Interviewer: The target is the prophage integrase IntA from Thiothrix winogradskyi, possibly just one domain of it: MSLTDVQVRNVKPKDKDYKLSDGKGLFLLVKMNDSKLWRFNYHFQKKEKSLSVGAYSEVSLKMARQKRDEARRLLDEGKDPSLEKRLKKQLNARGRSQLS

The starting design is an antibody Fv, numbered sequentially along each chain: VH: QVQLVQSGAEVKKPGSSVKVSCKASGGTIDTHSIGWVRQAPGQGLEWVGSVFSILDLINYARKFQGRVTITADKSSNIAYMELTSLRFEDTAVYYCARGDPVLSREGGGVFAANMDVWGQGTTVTVSS VL: QSALTQPPSASGSPGQSVTISCTGTYNNIGDDSEVSWYQQHAGKVPKLMIFEDSYRPSGVPDRFSGSKSGNTASLTVSGLQAEDEADYYCSSIDTSLNALVFGGGTKLTVL

Co-folded model of the target and the binder:
């Protein structure tokens, strides 16, 4: 059973942080300060890991699912999605430095 | 290290009620879903219902609708399952288990998925 | 009747592989609902072995693997050991029943 857009939009902060699962490792972290953060939990080489996917509503439910599915494809290829995100960020920073 | 500790075994007569408690230690239960699962002698696992207390969400298996009440007390960190109008076929071990909250689209209910922490079980025997 | 169908028994010799099937419907496994697997030794509480179709919780040996295709999920136990003798249950959410459902269980015997 997965989340709906209405559920994501309407959930409210409480006196503790809490998580709402969308399935396949994706969940919405609802923080006490009303931040709603998409996270992807996964296992890689016997370690539990978590990937930050982005904040709602800048990252929609559909976009979060797309990013989760991309991360899962990397896992199927034997790659760590967190490392791949870090490498991509480093490559983009190097590209900007080279252009300027 | 979250642990779930359940209340002790109960012997009940048909038509009576039982209330089983499930206390968490080493963590809180209000930010997780608690599922209740029973197992009759020699039988498989059967879902009874679930609660996600931080959002005040509850869901019951239809078989138990009208006879079961599942609650949670955030301040004491205890969940409860009460089953009324007991029958002989309600004789079972009743487990509570912590899982991931999954919201139902219909009725504003909840499930406990991926139950990774289980209580020790509470044997309820219904006999005359 | 369970909404998820498992064989009532399975067996294998030490070191072999055994696969336990769990067949559902378009209202549960076939609706992309995720499958969990639980192991229960006689007289013990259930233990989560597989979640989200194929992931292992910390502490579960990698000789336990899960897969899903269409309406059927499978648990494979490779390198069978005596301690693998137990009952195994699949579980999924069924949207038509609005319920968490379990398979009827499979008794795995290690010969």
């Amino acid at each position: 059973m997965s989340l709906t857009d209405v559920q994501v939009r309407n959930v409210k902060p409480k006196d503790k942080d809490y998580k709402l699962s969308d399935g396949k490792g994706l969940f919405l972290l609802v923080k006490m300060n009303d931040s709603k953060l998409w996270r992807f939990n996964y296992h890689f080489q016997k370690k539990e890991k978590s990937l930050s996917v982005g904040a709602y509503s800048e990252v929609s439910l559909k976009m979060a699912r797309q990013k989760r599915d991309e991360a899962r494809r990397l896992l199927d290829e034997g790659k760590d999605p967190s490392l791949e995100k870090r490498l991509k960020k480093q490559l983009n920073a190097r590209g900007r430095s080279q252009l300027s | 290290q979250v642990q779930l500790v359940q209340s002790g075994a109960e012997v009940k007569k048909p038509g009576s009620s039982v209330k089983v408690s499930c206390k968490a230690s080493g963590g809180t239960i209000d930010t997780h879903s608690i599922g209740w699962v029973r197992q009759a002698p020699g039988q498989g696992l059967e879902w009874v219902g679930s609660v996600f207390s931080i959002l005040d969400l509850i869901n019951y298996a239809r078989k138990f609708q009208g006879r079961v009440t599942i609650t949670a007390d955030k301040s004491s960190n205890i969940a409860y399952m009460e089953l009324t109008s007991l029958r002989f076929e309600d004789t079972a071990v009743y487990y509570c288990a912590r899982g991931d909250p999954v919201l139902s689209r219909e009725g504003g209910g909840v499930f406990a998925a991926n139950m990774d922490v289980w209580g020790q079980g509470t044997t309820v025997t219904v006999s005359s | 009747q369970s909404a998820l169908t498992q064989p009532p028994s399975a067996s294998g010799s030490p070191g072999q592989s055994v696969t336990i099937s769990c067949t559902g419907t378009y209202n549960n496994i076939g609706d992309d609902s995720e499958v969990s697997w639980y192991q229960q030794h006689a007289g013990k509480v259930p233990k989560l072995m597989i979640f989200e179709d194929s992931y292992r919780p910390s502490g579960v040996p990698d000789r336990f693997s899960g897969s899903k295709s269409g309406n059927t999920a499978s648990l494979t136990v490779s390198g069978l050991q005596a301690e693998d003798e137990a009952d195994y249950y699949c579980s999924s959410i069924d949207t038509s029943l609005n319920a968490l459902v379990f398979g009827g269980g499979t008794k795995l015997t290690v010969l």

How does it sit?

Designer: Heavy-chain CDR-H1 and CDR-H2 cover the target's Lys14, Lys16, Tyr18 and Leu20, while CDR-H3 lies against its N-terminus. The light-chain loops reach target Met1, Lys24 and Arg72. All structures and binding outcomes here are predictions, with no experiments behind them. Each step edits the template, meaning the best design so far.

Interviewer: What is your best estimate of how heavy-chain I54F affects binding?

Designer: It weakens it greatly, by this estimate. Ile54 in CDR-H2 nestles against target Lys14, Lys16 and Tyr18. The variant has no reliable pose, so I can only infer that the ring is too bulky there.

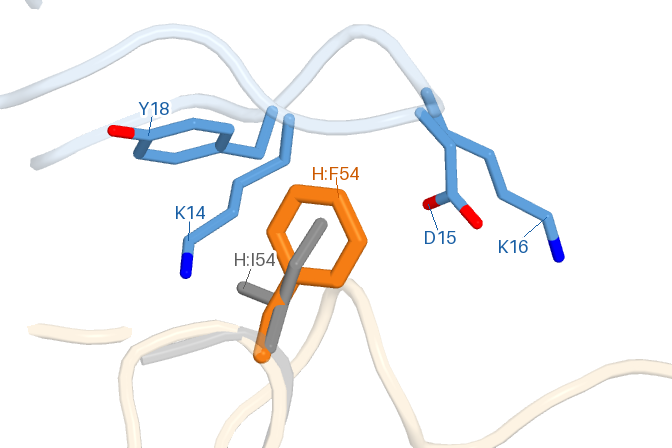
Heavy-chain I54F, with the old side chain gray, the new one orange, and target Lys14, Lys16 and Tyr18 blue. The close-ups each come from a single predicted structure, whose polar contacts are dashed; the text goes by what most predictions agree on, which may be fewer bonds.

Interviewer: Could heavy-chain L103I+R105S cost the binder some grip?

Designer: Yes, the predicted grip loosens sharply. In CDR-H3, Leu103 rests on target Leu3, Gln7 and Leu20, while Arg105 lies along target Met1 and Thr4 and hydrogen-bonds to Ser2. The variant's placement is uncertain, and neither edit can be blamed alone.

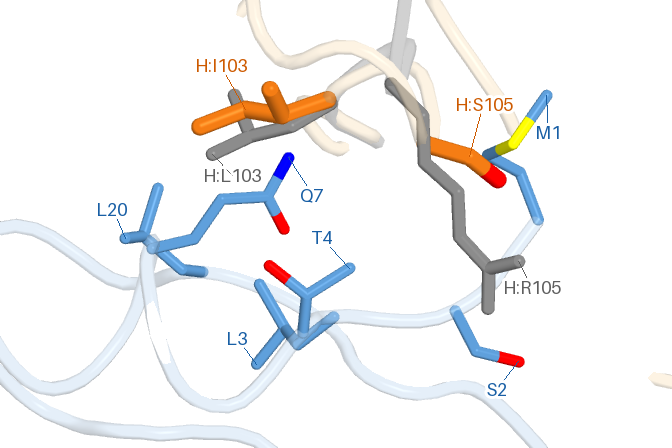
Heavy-chain L103I+R105S beside target Met1 through Thr4, Gln7 and Leu20.

Interviewer: Does heavy-chain T31W strengthen or weaken the complex?

Designer: It weakens the modelled complex severely. The small Thr31 in CDR-H1 touches target Lys16. With tryptophan, no dependable arrangement emerges, perhaps because the indole lacks room.

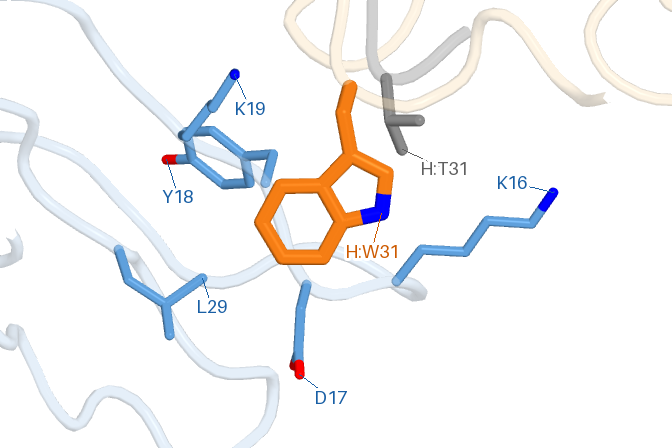
Heavy-chain T31W near target Lys16 through Lys19.

Interviewer: Would you estimate that heavy-chain R105L strengthens, weakens or preserves binding?

Designer: Weakens, by this estimate. Leucine's side chain cannot hydrogen-bond or match arginine's reach along target Met1, Ser2 and Thr4. That may explain the loss, though the new contacts are unresolved.

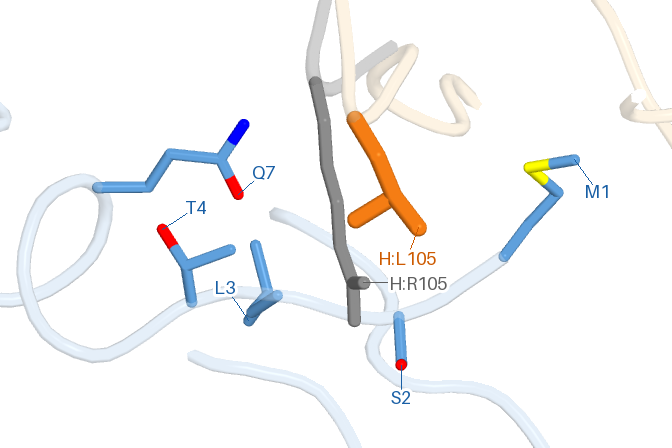
Heavy-chain R105L beside target Met1, Ser2 and Thr4.

Interviewer: Could light-chain D32T loosen the grip?

Designer: No, the computed grip stays about as before. Asp32 in CDR-L1 forms a salt bridge with target Lys24, whereas threonine only grazes target Met1 and Ser2. The bridge seems dispensable, but with no gain, the edit is dropped.

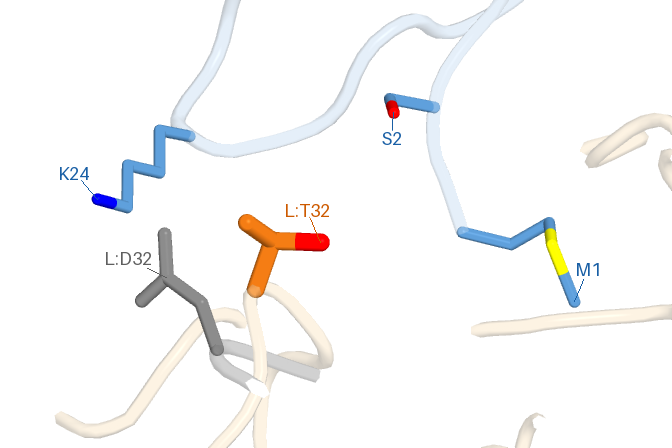
Light-chain D32T with target Met1, Ser2 and Lys24.

Interviewer: Does heavy-chain I54D make the complex stronger or weaker?

Designer: Far weaker in the prediction, with no trustworthy pose. Aspartate might seem suited to target Lys14 and Lys16, but lysine's stem is hydrocarbon, and target Tyr18 is also close. Since phenylalanine fares badly too, the site probably needs both isoleucine's nonpolar surface and its shape.

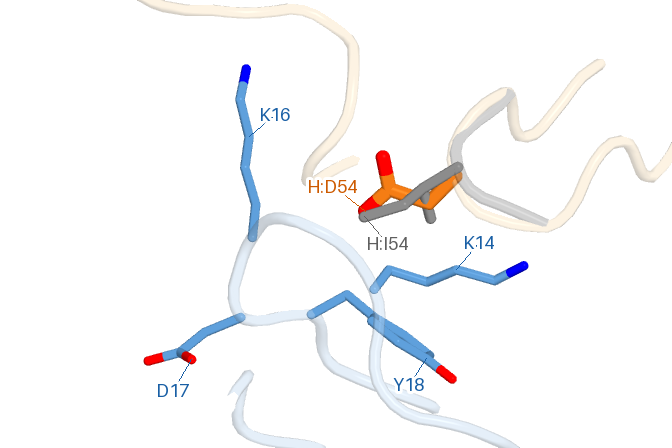
Heavy-chain I54D laid onto the earlier design's pose, beside target Lys14, Lys16 and Tyr18.

Interviewer: What is your estimate for heavy-chain L55F + light-chain E52D?

Designer: Binding is expected to weaken greatly. Heavy-chain Leu55 leans on target Lys14 and Tyr18, and light-chain Glu52 hydrogen-bonds to the backbone of target Gly25. Extra bulk or a shorter acid could be responsible, but the variant cannot be placed reliably.

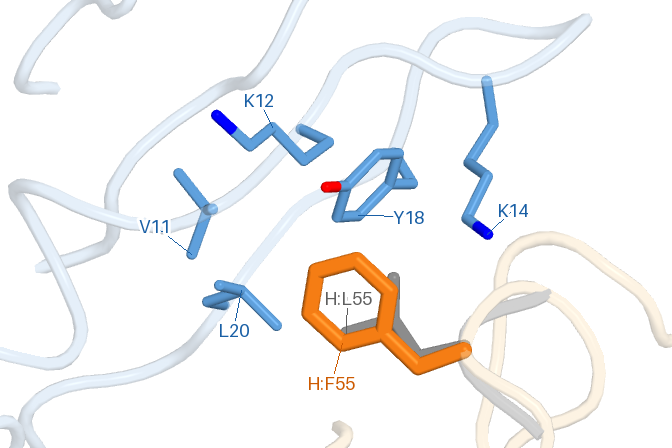
Heavy-chain L55F near target Lys14, Tyr18 and Leu20.

Interviewer: Could light-chain R56Q cost any grip?

Designer: No, the predicted grip hardly changes. Arginine and glutamine both just brush target His43, so little seems at stake. The starting design remains the template.

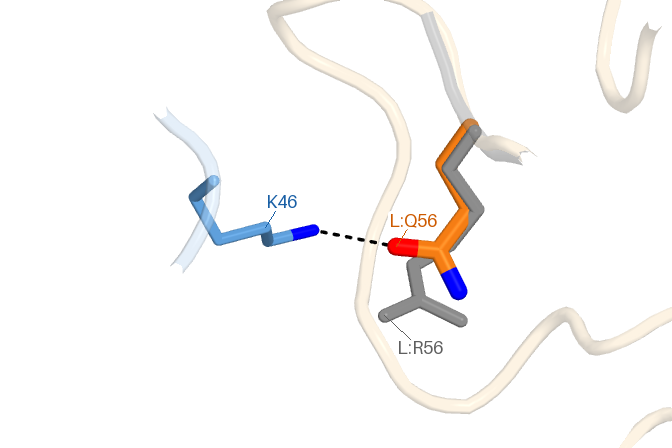
Light-chain R56Q with target Lys46.

Interviewer: Does heavy-chain D100F+A113R strengthen or weaken the complex?

Designer: It strengthens the modelled complex, and this becomes the template. Neither original CDR-H3 residue makes lasting contact. Now Phe100 lies against target Lys19, Ser21 and Phe27, and Arg113 hydrogen-bonds to that same serine. Aromatic packing and a long hydrogen-bond donor plausibly engage unused surface, though their shares cannot be separated.

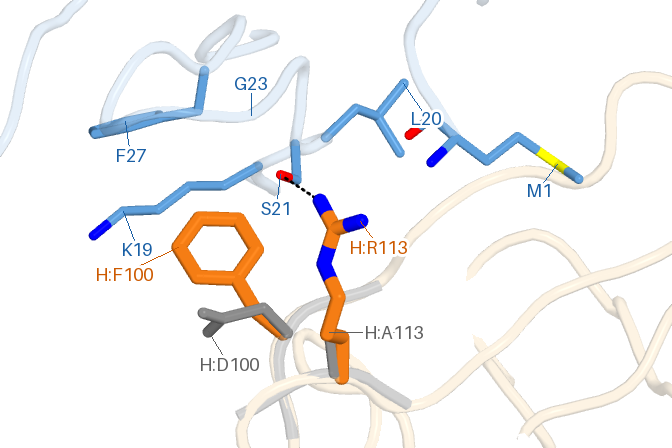
Heavy-chain D100F+A113R with target Lys19, Ser21 and Phe27.

Interviewer: How do you estimate heavy-chain I54F+L103I affects binding on that template?

Designer: It weakens it greatly, by this estimate. Heavy-chain Ile54 still meets target Lys14, Lys16 and Tyr18, and heavy-chain Leu103 meets target Gln7 and Leu20, but the variant has no convincing pose. I54F is damaging alone, so this says little about L103I.

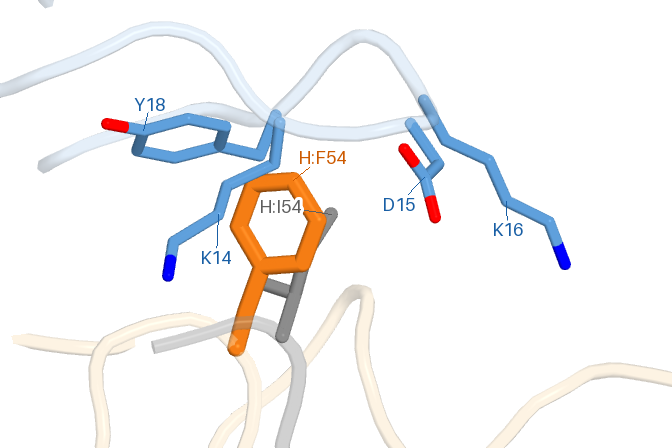
Heavy-chain I54F beside target Lys14, Lys16 and Tyr18.

Interviewer: Could light-chain Y55D cost the binder some grip?

Designer: No, the computed grip is about the same. Tyr55 in CDR-L2 touches and hydrogen-bonds to target Arg72, and aspartate substitutes a salt bridge. Light-chain Glu34 gains contact with target Lys24, and light-chain Glu52 shifts its hydrogen bond from the target's Gly25 backbone to that of Lys24. It looks like an even trade, and the template is unchanged.

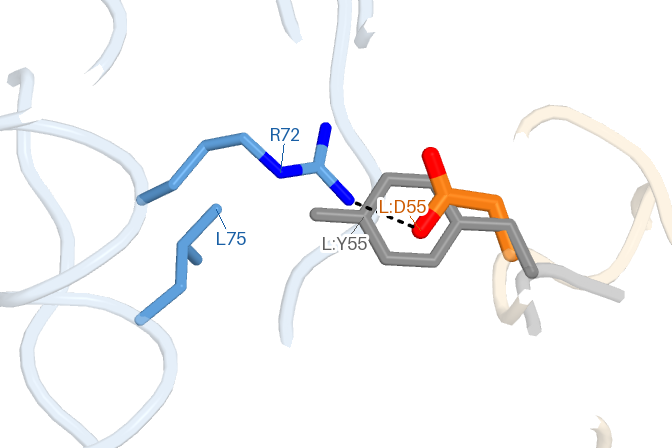
Light-chain Y55D near target Arg72 and Leu75.

Interviewer: Does heavy-chain F52V strengthen or weaken the complex?

Designer: It is predicted to weaken it severely. Phe52 in CDR-H2 covers target Tyr18 and Leu20. Valine is probably too small to span that hydrophobic patch, and no clear binding mode remains.

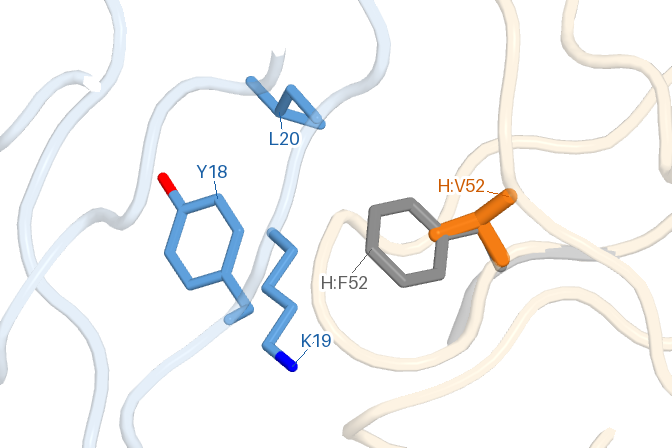
Heavy-chain F52V laid onto the earlier design's pose, with target Tyr18, Lys19 and Leu20.

Interviewer: Would you estimate that light-chain Y55R strengthens, weakens or preserves binding?

Designer: Strengthens, by this estimate, and it joins the template. Where tyrosine meets target Arg72, arginine finds other target partners. It hydrogen-bonds to His43 and the Asn41 backbone, rests on Tyr42 and forms a salt bridge with Glu48. Its length and multiple donors seem to suit this strand surface.

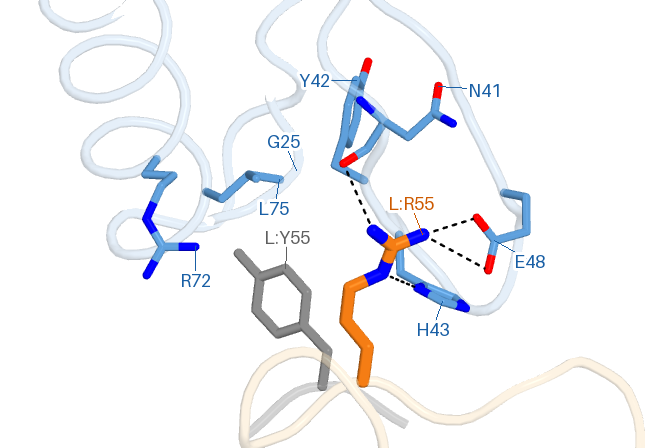
Light-chain Y55R with target Asn41, Tyr42, His43, Glu48 and Arg72.

Interviewer: Could heavy-chain F100L+L103Q loosen the grip?

Designer: Yes, the modelled grip loosens drastically, leaving the pose uncertain. One edit removes the ring from target Lys19, Ser21 and Phe27. The other puts a polar amide where leucine meets target Leu3, Gln7 and Leu20. Either could spoil the hydrophobic packing.

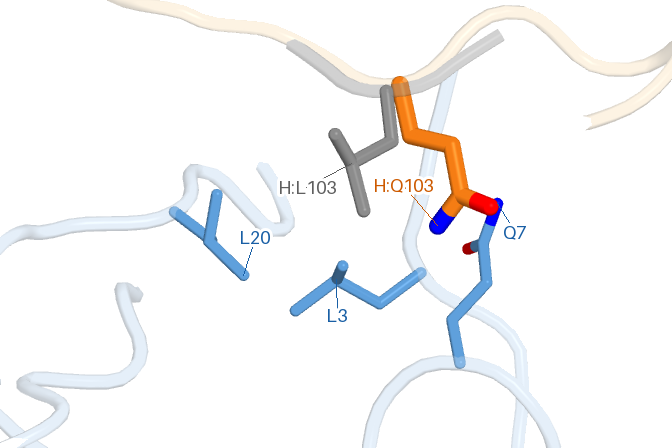
Heavy-chain L103Q laid onto the earlier design's pose, with target Leu3, Gln7 and Leu20.

Interviewer: Does heavy-chain P101A make the complex stronger or weaker?

Designer: Stronger in the prediction, so the template takes it. Proline and alanine both make a backbone-to-backbone hydrogen bond with target Ser21, but heavy-chain Phe100 now also reaches target Leu20. Removing proline's constraint may let the loop settle more snugly.

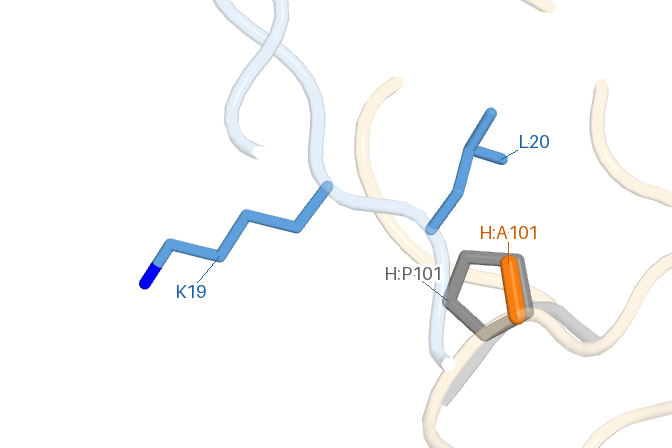
Heavy-chain P101A beside target Lys19 and Leu20.

Interviewer: What is your best estimate for heavy-chain T28E?

Designer: It roughly preserves binding, by this estimate, and is not kept. Thr28 in CDR-H1 scarcely reaches target Lys16, while glutamate lies against it and forms a salt bridge. That lysine already pairs with heavy-chain Asp30, so a second acid may add little.

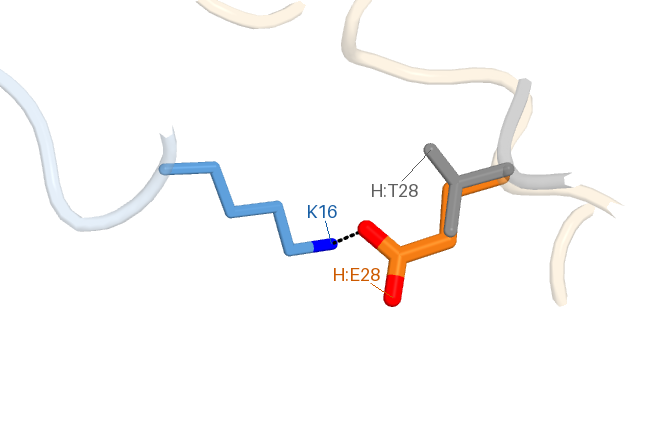
Heavy-chain T28E with target Lys16.

Interviewer: Could heavy-chain F111I + light-chain R56Y cost some grip?

Designer: Yes, the predicted grip loosens. Heavy-chain Phe111 presses on target Met1, which isoleucine only skims, while light-chain Tyr56 makes fuller contact with target His43 than arginine does. The loss may outweigh the gain, but neither edit is isolated.

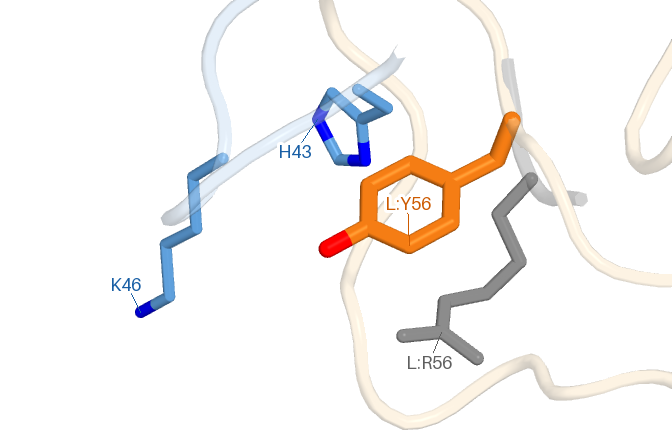
Light-chain R56Y near target His43 and Lys46.

Interviewer: Which design comes out best?

Designer: The one carrying heavy-chain D100F+P101A+A113R and light-chain Y55R. Its predicted binding is far better than the start's, with a confidently modelled interface. Light-chain Arg55 keeps its contacts with target Asn41, Tyr42 and His43, although the bridge to Glu48 is absent.

Its sequence is: VH: QVQLVQSGAEVKKPGSSVKVSCKASGGTIDTHSIGWVRQAPGQGLEWVGSVFSILDLINYARKFQGRVTITADKSSNIAYMELTSLRFEDTAVYYCARGFAVLSREGGGVFARNMDVWGQGTTVTVSS VL: QSALTQPPSASGSPGQSVTISCTGTYNNIGDDSEVSWYQQHAGKVPKLMIFEDSRRPSGVPDRFSGSKSGNTASLTVSGLQAEDEADYYCSSIDTSLNALVFGGGTKLTVL

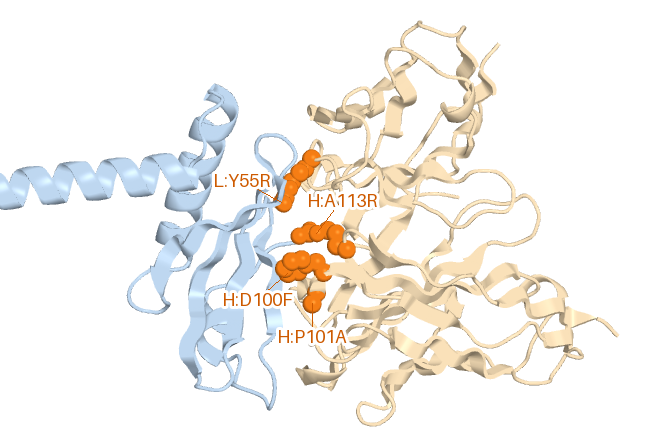
The whole final complex, with the target pale blue, the binder pale orange and side chains that differ from the start as orange spheres.

Interviewer: What does this target want from a binder?

Designer: The predictions favor closely fitted hydrophobic packing around target Tyr18 and Leu20, supplied by heavy-chain Phe52 and Ile54. They also favor keeping heavy-chain Leu55, Leu103 and Phe111, though that evidence comes from paired edits. Around target Ser21, they prefer an aromatic at heavy-chain 100 together with arginine at 113, and alanine over proline at 101. Long, hydrogen-bonding arginines suit heavy-chain 105, at the target's N-terminus, and light-chain 55, beside target His43.

Adding or removing salt bridges at light-chain 32 and heavy-chain 28 makes little predicted difference. The changes to avoid are great bulk at heavy-chain 31, a ring or an acid at heavy-chain 54, and a small side chain in place of heavy-chain Phe52.